# Changing a minibinder against a DUF11 domain-containing protein

The target is a DUF11 domain-containing protein from Hyphomicrobiales.

Target sequence: MRHWIISSLLAAGLSLASWNVVAQEQAAPLSASLAAQSVETGEDGKETFSSADAAAPGDLLQYTGRYSNVSKEPLSGLIINGPIPANTSFIDAGLAVSQKAAFEVLIEGESWQSVPAYKTVVLADGTKSRVVAEASDYRQIRWRLAEALAPGATLVTVYRVQVGQ

Starting minibinder: MSEARRRRYLEVPFTIYFRRAGADSPIRVKKGVAFILPNGSVIMFSREYDEEELDEIDEEELEEEFEEELEEFLE

Here is the predicted structure of the unmutated complex.
């Protein structure tokens, strides 16, 4: 049985969080990790992965998230947010395991939407128009799981971005 | 280079919503930042909140606190 206190040096601003952690000191039911890799595509179409040492313009980066239910009870209502780093553009996303989830995107000035997503633009005459958004407009993505994550289960998310100029 | 705040890592904020067992359990939120270092290593800091607390969080202040924690970790 793991025993740890989920608290930080933000004691003044998180005194309630520290108090809650003490009251629920074994309550860290979701373990999360994120990995980043550079992706290159060879002449044969096969992809190779390497460390994301430093982001350079044009690099294709893949983020892999692993989210494990390390508790003895199901976790439901999971929503996993995948932000798009500054100076990158969204390319593609998915789940690496068989799991039913709704995929949604957030565009500046808009509510969360399914794809295809739309944005509002202001035309030269001052009127508004709705246009299909491009992937470069996405600022966040998320997966909303349909079913609970069972005790001991791991969800794996994958998404890719391209570093801008 | 004259920019004093050039950083050697990426910051990736993240948010995870979940419920413990029971349909009436409150929604919990794990909110934090993943720092991706030049060598590909990832260091994550997070806090857990009730969903209602999210509107009261100053995200810039929280991010600054995680940045300070990272700098101390890297010393």
């Amino acid at each position: 049985m793991r025993h740890w206190i989920i608290s930080s040096l933000l004691a003044a601003g998180l005194s309630l969080a520290s108090w809650n952690v003490v009251a629920q000191e074994q309550a860290a039911p979701l373990s999360a990790s994120l990995a980043a890799q550079s992706v290159e595509t060879g002449e044969d179409g096969k992809e190779t992965f390497s460390s994301a040492d430093a982001a350079a313009p044009g690099d294709l980066l893949q983020y892999t998230g692993r989210y494990s239910n390390v508790s003895k009870e199901p976790l439901s209502g999971l929503i996993i947010n995948g932000p798009i780093p500054a100076n990158t553009s969204f390319i593609d996303a998915g789940l690496a395991v068989s799991q039913k989830a709704a995929f949604e995107v957030l565009i500046e000035g808009e509510s969360w939407q399914s794809v295809p997503a739309y944005k509002t633009v202001v035309l030269a005459d001052g009127t508004k128009s709705r246009v299909v958004a491009e992937a470069s407009d996405y600022r966040q993505i998320r997966w909303r799981l349909a079913e609970a994550l069972a005790p001991g289960a791991t969800l794996v998310t994958v998404y890719r971005v391209q570093v801008g100029q | 280079m004259s920019e004093a705040r050039r950083r050697r890592y990426l910051e990736v904020p993240f948010t995870i919503y979940f419920r413990r067992a029971g349909a009436d359990s409150p929604i919990r939120v794990k909110k934090g930042v993943a720092f991706i270092l030049p060598n590909g290593s990832v260091i994550m800091f997070s806090r857990e909140y009730d969903e209602e607390e999210l509107d009261e969080i100053d995200e810039e202040e929280l991010e600054e606190e995680f940045e300070e924690e990272l700098e101390e970790f890297l010393e």

All structures and shifts in binding described here were predicted by computer, and none was observed in an experiment.

## 1. Positions 38 and 48

Changing the binder's Pro38 to Leu and Glu48 to Ile made predicted binding weaker than for the starting design, the first parent. Pro38, in a loop, had grazed the target's Asp53, and Glu48, in the third strand, had grazed its Pro29. The candidate could not be placed reliably on the target, and neither change can be blamed alone.

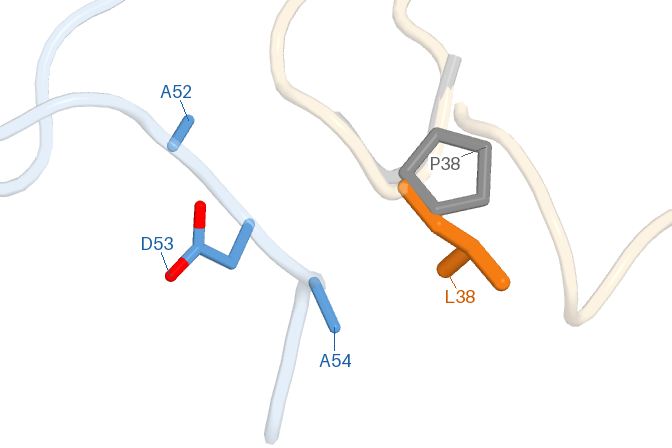
Pro38 to Leu near the target's Ala52, Asp53 and Ala54, with the old side chain gray, the new one orange and target residues blue. Only one of the repeated predictions is pictured each time, with dashes for its possible hydrogen bonds; the text goes by what most predictions agree on, which may be fewer bonds.

## 2. Positions 40 and 47

Gly40 to Ala with Arg47 to Thr was predicted to diminish binding. Neither third-strand residue had touched the target consistently, yet the modelled complex became uncertain. Glycine allows backbone angles that alanine disfavors, so strain in the binder is one possibility, though the two changes were not separated.

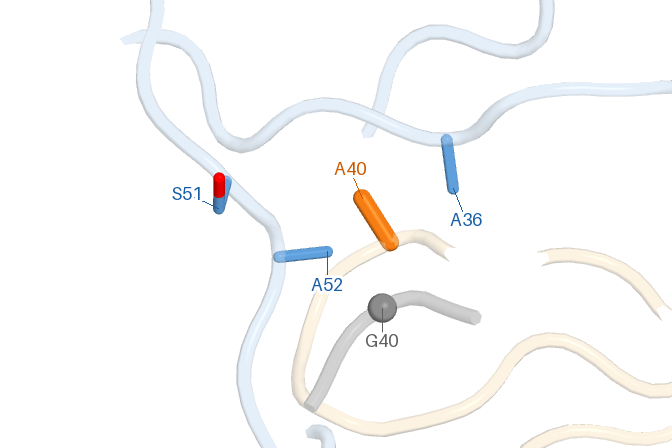
Gly40 to Ala, shown with the target's Ala36, Ser51 and Ala52.

## 3. Position 37

Predicted binding was weaker after changing Leu37 to Phe. This second-strand leucine had only brushed the target's Ala52 and Asp53. With the larger ring, no dependable binding arrangement emerged, and such faint contacts do not explain why.

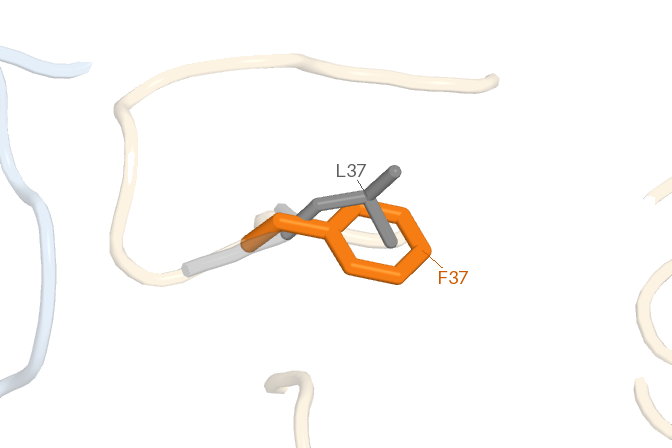
Leu37 to Phe, overlaid on the parent's pose, with no target residue near enough to draw.

## 4. Position 28

Arg28 to Ile was predicted to boost binding greatly, and this candidate became the parent. Neither residue made a lasting contact with the target, so the contacts offer no explanation. Isoleucine's branched side chain favors β-strands, and it may have steadied the binder's second strand.

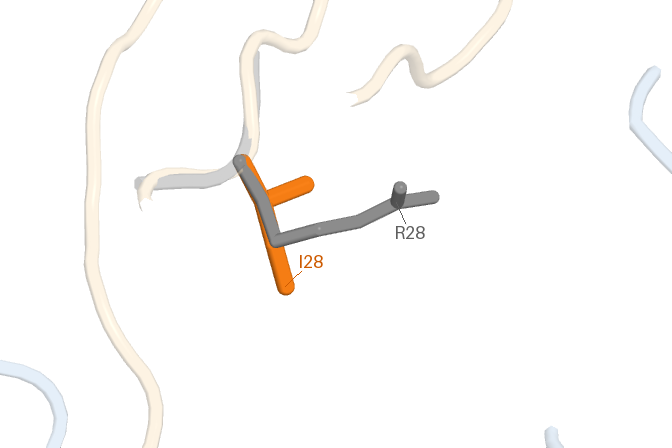
Arg28 to Ile, with no target residue within drawing range.

## 5. Position 69

With Glu69 changed to Phe, predicted binding was weaker. This helix position did not engage the target before or after. Elsewhere, the binder's Val42 lost contact with the target's Ala35, and its Glu48 with the target's Ala28, suggesting an indirect effect of trading a charge for a hydrophobic ring.

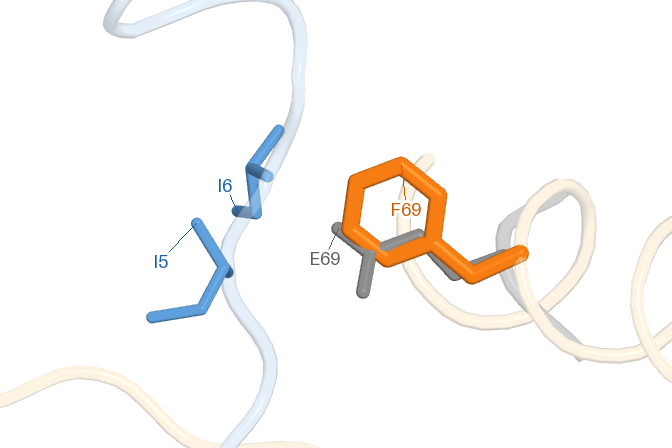
Glu69 to Phe, drawn with the target's Ile5 and Ile6.

## 6. Position 10

Changing Leu10 to Tyr was predicted to diminish binding. Leucine, in the first strand, had rested against the target's Ala54, whereas tyrosine found no consistent partner. The longer, more rigid side chain may have fitted this spot poorly.

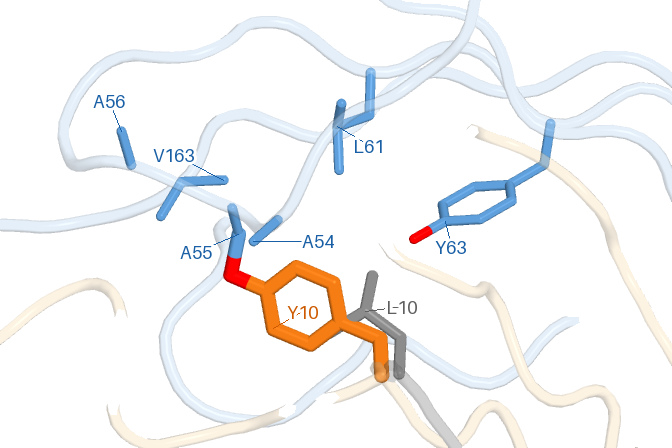
Leu10 to Tyr, with target residues including Ala54, Leu61 and Tyr63.

## 7. Position 30

Lys30 to Pro left predicted binding much weaker. The binder's lysine had formed a hydrogen bond to the backbone of the target's Leu30, and the new complex was too uncertain to read. Proline cannot donate a hydrogen bond and tends to disrupt strands, so it may have distorted the second strand as well as removing that link.

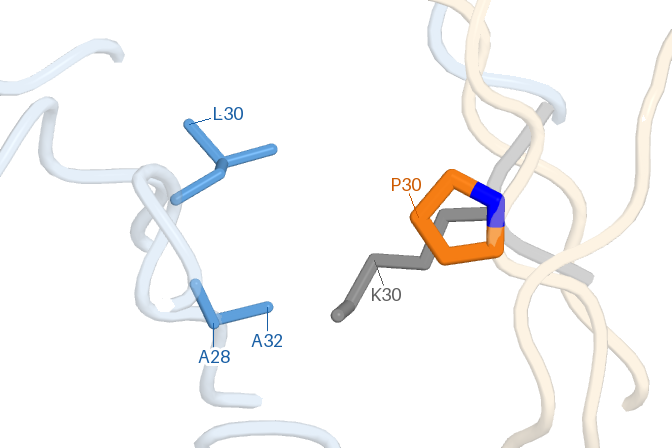
Lys30 to Pro beside the target's Ala28, Leu30 and Ala32.

## 8. Position 19

Arg19 to Glu was predicted to diminish binding sharply. In the loop after the first strand, arginine had shared a backbone hydrogen bond with the target's Ser76. Glutamate could in principle do the same, but the candidate had no trustworthy placement. Reversing the charge may have mattered, although arginine had shown no salt bridge to the target.

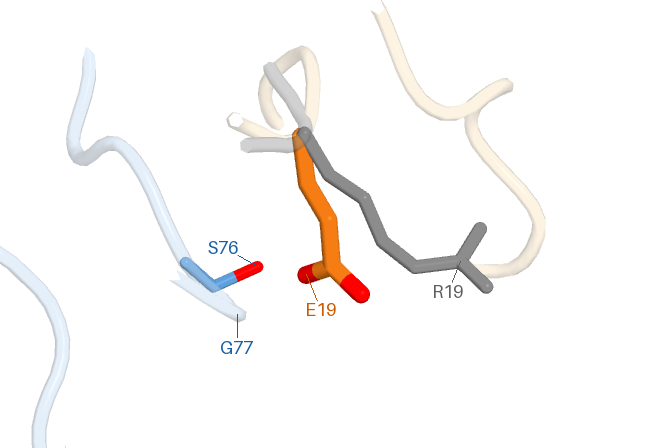
Arg19 to Glu, overlaid on the parent's pose near the target's Ser76 and Gly77.

## 9. Positions 21 and 30

Together, Ala21 to Gly and Lys30 to Tyr made predicted binding stronger, and both were carried forward. In the loop, glycine gave up alanine's contact with the target's Glu73, kept the backbone hydrogen bond with Pro74 and added one to Ser76. Tyrosine lay against the target's Leu30, where lysine had offered a hydrogen bond.

The binder's Arg20 also gained a hydrogen bond to the backbone of the target's Ala27, while its Glu48 lost touch with Ala28. A more pliable loop and a ring against leucine could each have helped, but neither was tested alone.

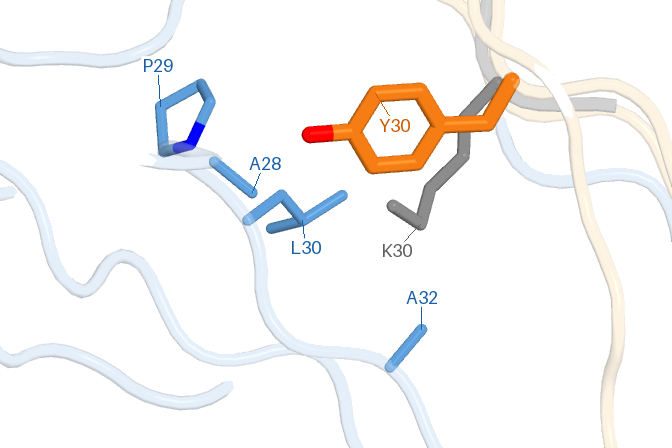
Lys30 to Tyr beside the target's Ala28, Pro29, Leu30 and Ala32.

## 10. Position 17

Tyr17 to Phe left predicted binding about the same, so the parent stayed. Both first-strand residues paired their backbone with the target's Ile79 and leaned against it, suggesting that the hydroxyl contributed little. The binder shifted and its Arg20 lost the bond to the target's Ala27, at no evident cost.

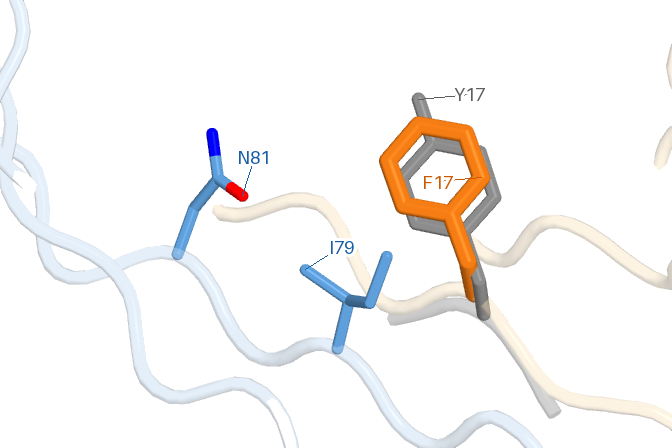
Tyr17 to Phe next to the target's Ile79 and Asn81.

## 11. Position 17

Predicted binding was far weaker when Tyr17 was changed to Pro. Tyrosine's backbone had been hydrogen-bonded to the target's Ile79, and with proline the binder's position became doubtful. Strand pairing relies on backbone NH groups, which proline lacks, so the change probably broke the seam between the two proteins.

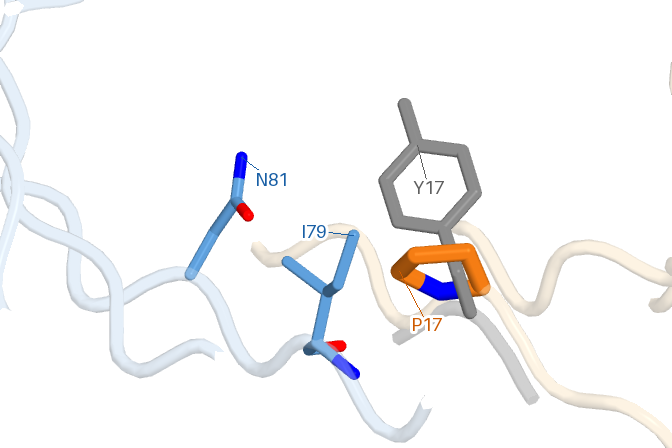
Tyr17 to Pro, overlaid on the parent's pose beside the target's Ile79 and Asn81.

## 12. Position 16

Changing Ile16 to Leu was predicted to diminish binding. Both first-strand residues reached the target's Leu30, Tyr67 and Ile80, but the binder moved and its Arg20 lost the bond to Ala27. The same bond had gone without penalty in candidate 10, so shape is the likelier cause: leucine branches farther from the backbone and may fill this hydrophobic patch less well.

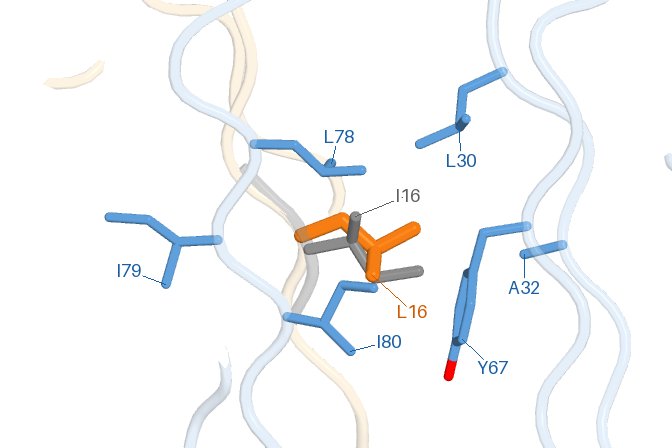
Ile16 to Leu among target residues including Leu30, Tyr67 and Ile80.

## 13. Position 48

Glu48 to Arg gave weaker predicted binding. Neither side chain held on to the target, but the binder's Arg20 lost its bond to the target's Ala27 and its Tyr30 no longer lay against Leu30. The charge reversal may have unsettled these other binder side chains.

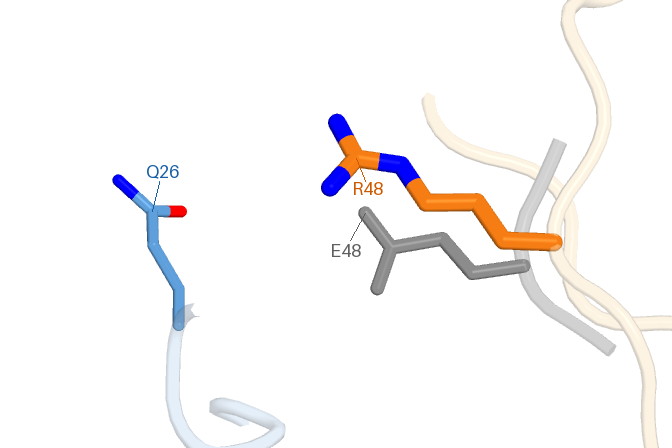
Glu48 to Arg, shown with the target's Gln26.

## 14. Position 36

Ile36 to Phe was predicted to boost binding substantially, making this candidate the new parent. The second-strand isoleucine had touched the target's Ala36 and Tyr63. Phenylalanine kept Tyr63, left Ala36 and reached Leu34, Pro83 and Pro85. Aromatic rings sit well against prolines, and this one probably filled the hydrophobic space more completely.

The binder also resettled. Its Val12 met the target's Ile84, its Phe14 met Asn81, and its Thr15 exchanged a packing contact with Asn81 for another hydrogen bond. The link from its Arg20 to the target's Ala27 was lost.

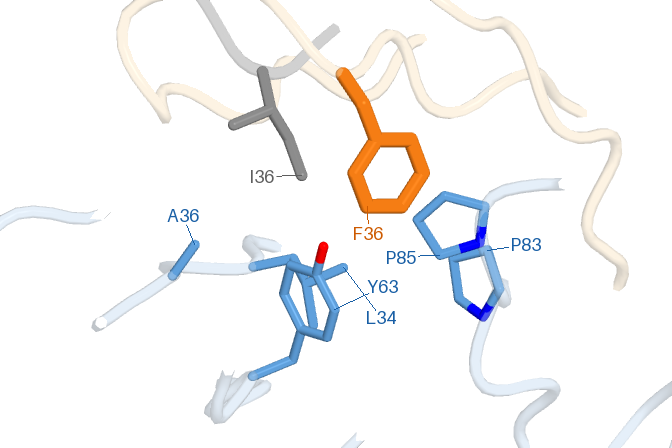
Ile36 to Phe among the target's Leu34, Ala36, Tyr63, Pro83 and Pro85.

## 15. Positions 19 and 42

Arg19 to His combined with Val42 to Ala made predicted binding much weaker. Histidine kept the backbone bond with the target's Ser76 and also rested against it. In the third strand, valine had touched the target's Leu34 and Tyr63; alanine stayed on Leu34 and gained a backbone bond there, but lost Tyr63.

The binder shifted, losing Phe14's contact and Thr15's extra bond with the target's Asn81, along with a bond that Tyr30 made in this parent to the target's Leu30 backbone. Either the smaller hydrophobic residue or the loss of arginine could have been responsible.

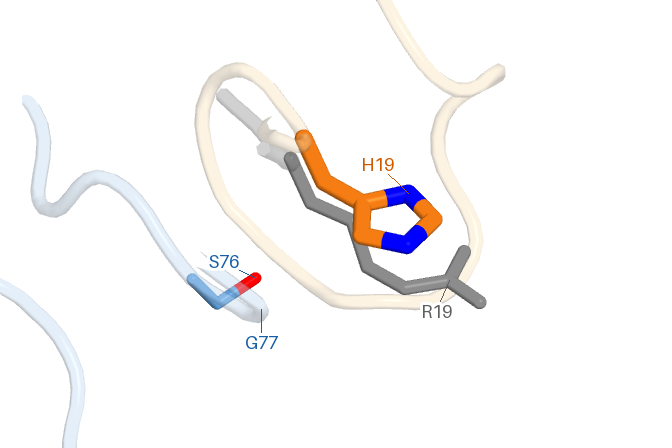
Arg19 to His near the target's Ser76 and Gly77.

## 16. Position 39

Changing Asn39 to Gln was predicted to diminish binding severely. This loop residue had only skimmed the target's Ser51, Ala52 and Asp53, and the candidate could not be positioned with any certainty. Asparagine often supports tight turns, so the longer glutamine may have upset the turn between the second and third strands.

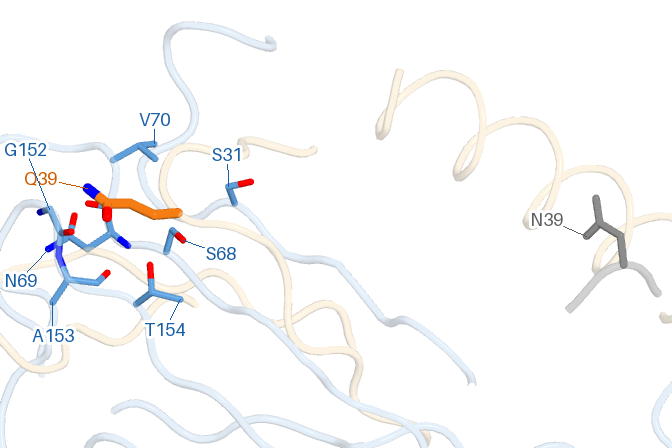
Asn39 to Gln, overlaid on the parent's pose, with target residues including Ser68, Asn69 and Val70.

## 17. Positions 16 and 17

With Ile16 changed to Val and Tyr17 to Leu, predicted binding was far weaker. Valine still touched the target's Leu30 and Ile80 but fell short of Tyr67. Leucine kept the backbone pairing with the target's Ile79 but no longer nestled against it. The binder's Phe14, Thr15 and Tyr30 lost the same interactions as in candidate 15. Reduced hydrophobic contact is a plausible cause, though the cost cannot be divided between the changes.

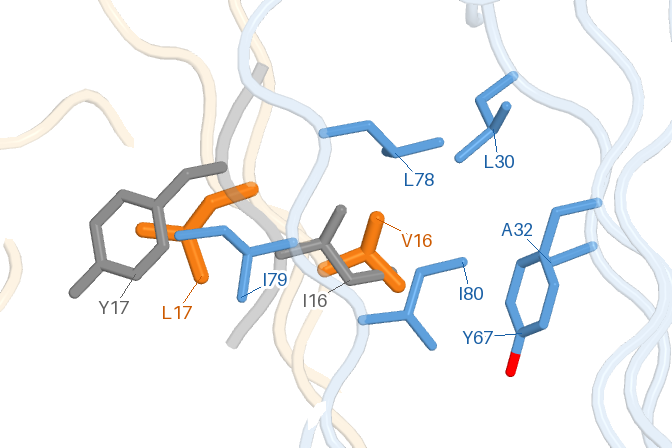
Ile16 to Val and Tyr17 to Leu, with target residues including Leu30, Tyr67, Ile79 and Ile80.

## 18. Position 17

Tyr17 to Asp made little difference to predicted binding and was not kept. Aspartate preserved both the backbone bond and the contact with the target's Ile79, although the binder's Ile16 lost touch with the target's Ile80, and its Met44 with Leu34. Tolerance of a small, charged residue suggests that the backbone mattered more here than the ring.

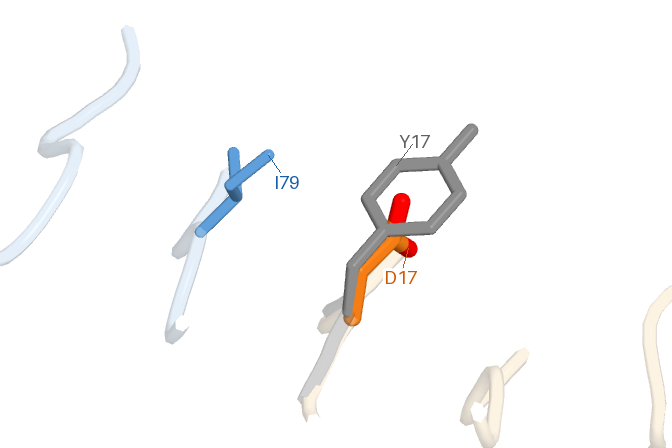
Tyr17 to Asp beside the target's Ile79.

## 19. Position 15

Predicted binding was essentially unchanged by Thr15 to Gln, and threonine was retained. Glutamine kept the first strand's backbone pairing with the target's Asn81 but lacked threonine's additional hydrogen bond to it. That extra bond appears to have been dispensable.

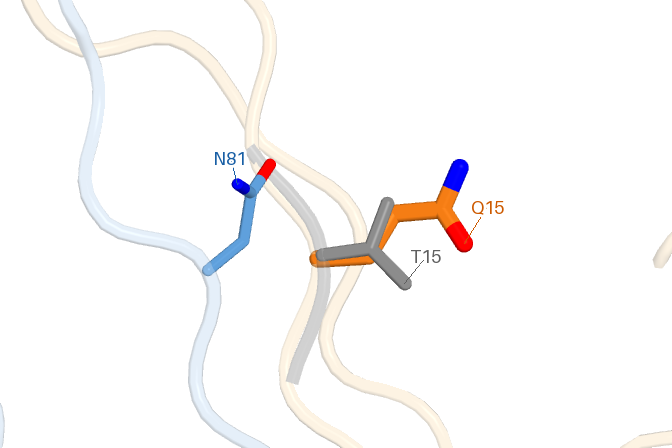
Thr15 to Gln next to the target's Asn81.

## What this target wants from a binder

The best design was candidate 14, carrying Ala21 to Gly, Arg28 to Ile, Lys30 to Tyr and Ile36 to Phe. Its predicted binding was much stronger than the starting design's, and its interface was modelled with confidence.

Final sequence: MSEARRRRYLEVPFTIYFRRGGADSPIIVYKGVAFFLPNGSVIMFSREYDEEELDEIDEEELEEEFEEELEEFLE

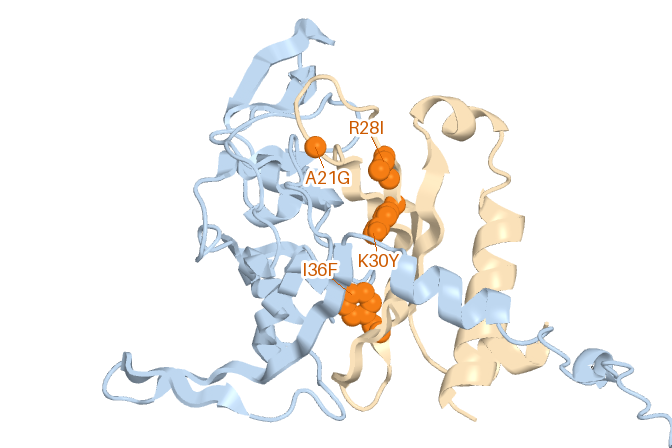
The whole final complex, with the target pale blue, the binder pale orange and side chains that differ from the start as orange spheres.

The predictions favor an unbroken backbone seam, with binder positions 15, 17, 19 and 21 bonded to the target's Asn81, Ile79, Ser76 and Pro74. Position 15 accepted Thr or Gln, and position 17 accepted Tyr, Phe or Asp. Arg remained the preferred residue at 19.

Beside that seam, they favor well-fitted hydrophobic side chains: Ile16 against the target's Leu30, Tyr67 and Ile80, and Phe36 against its Leu34, Tyr63, Pro83 and Pro85. The binder's Val12, Phe18, Val42 and Met44 extended this surface, though none was changed alone. Gly21 and Tyr30 were favored as a pair, and Ile28 was favored without any lasting target contact.

The predictions argue against proline at binder positions 17 and 30, charge reversals at 19 and 48, leucine at 16, and aromatic replacements at 10, 37 and 69. They also favor leaving the turn from Pro38 to Gly40 intact, since every candidate that altered it had weaker predicted binding and an uncertain placement on the target.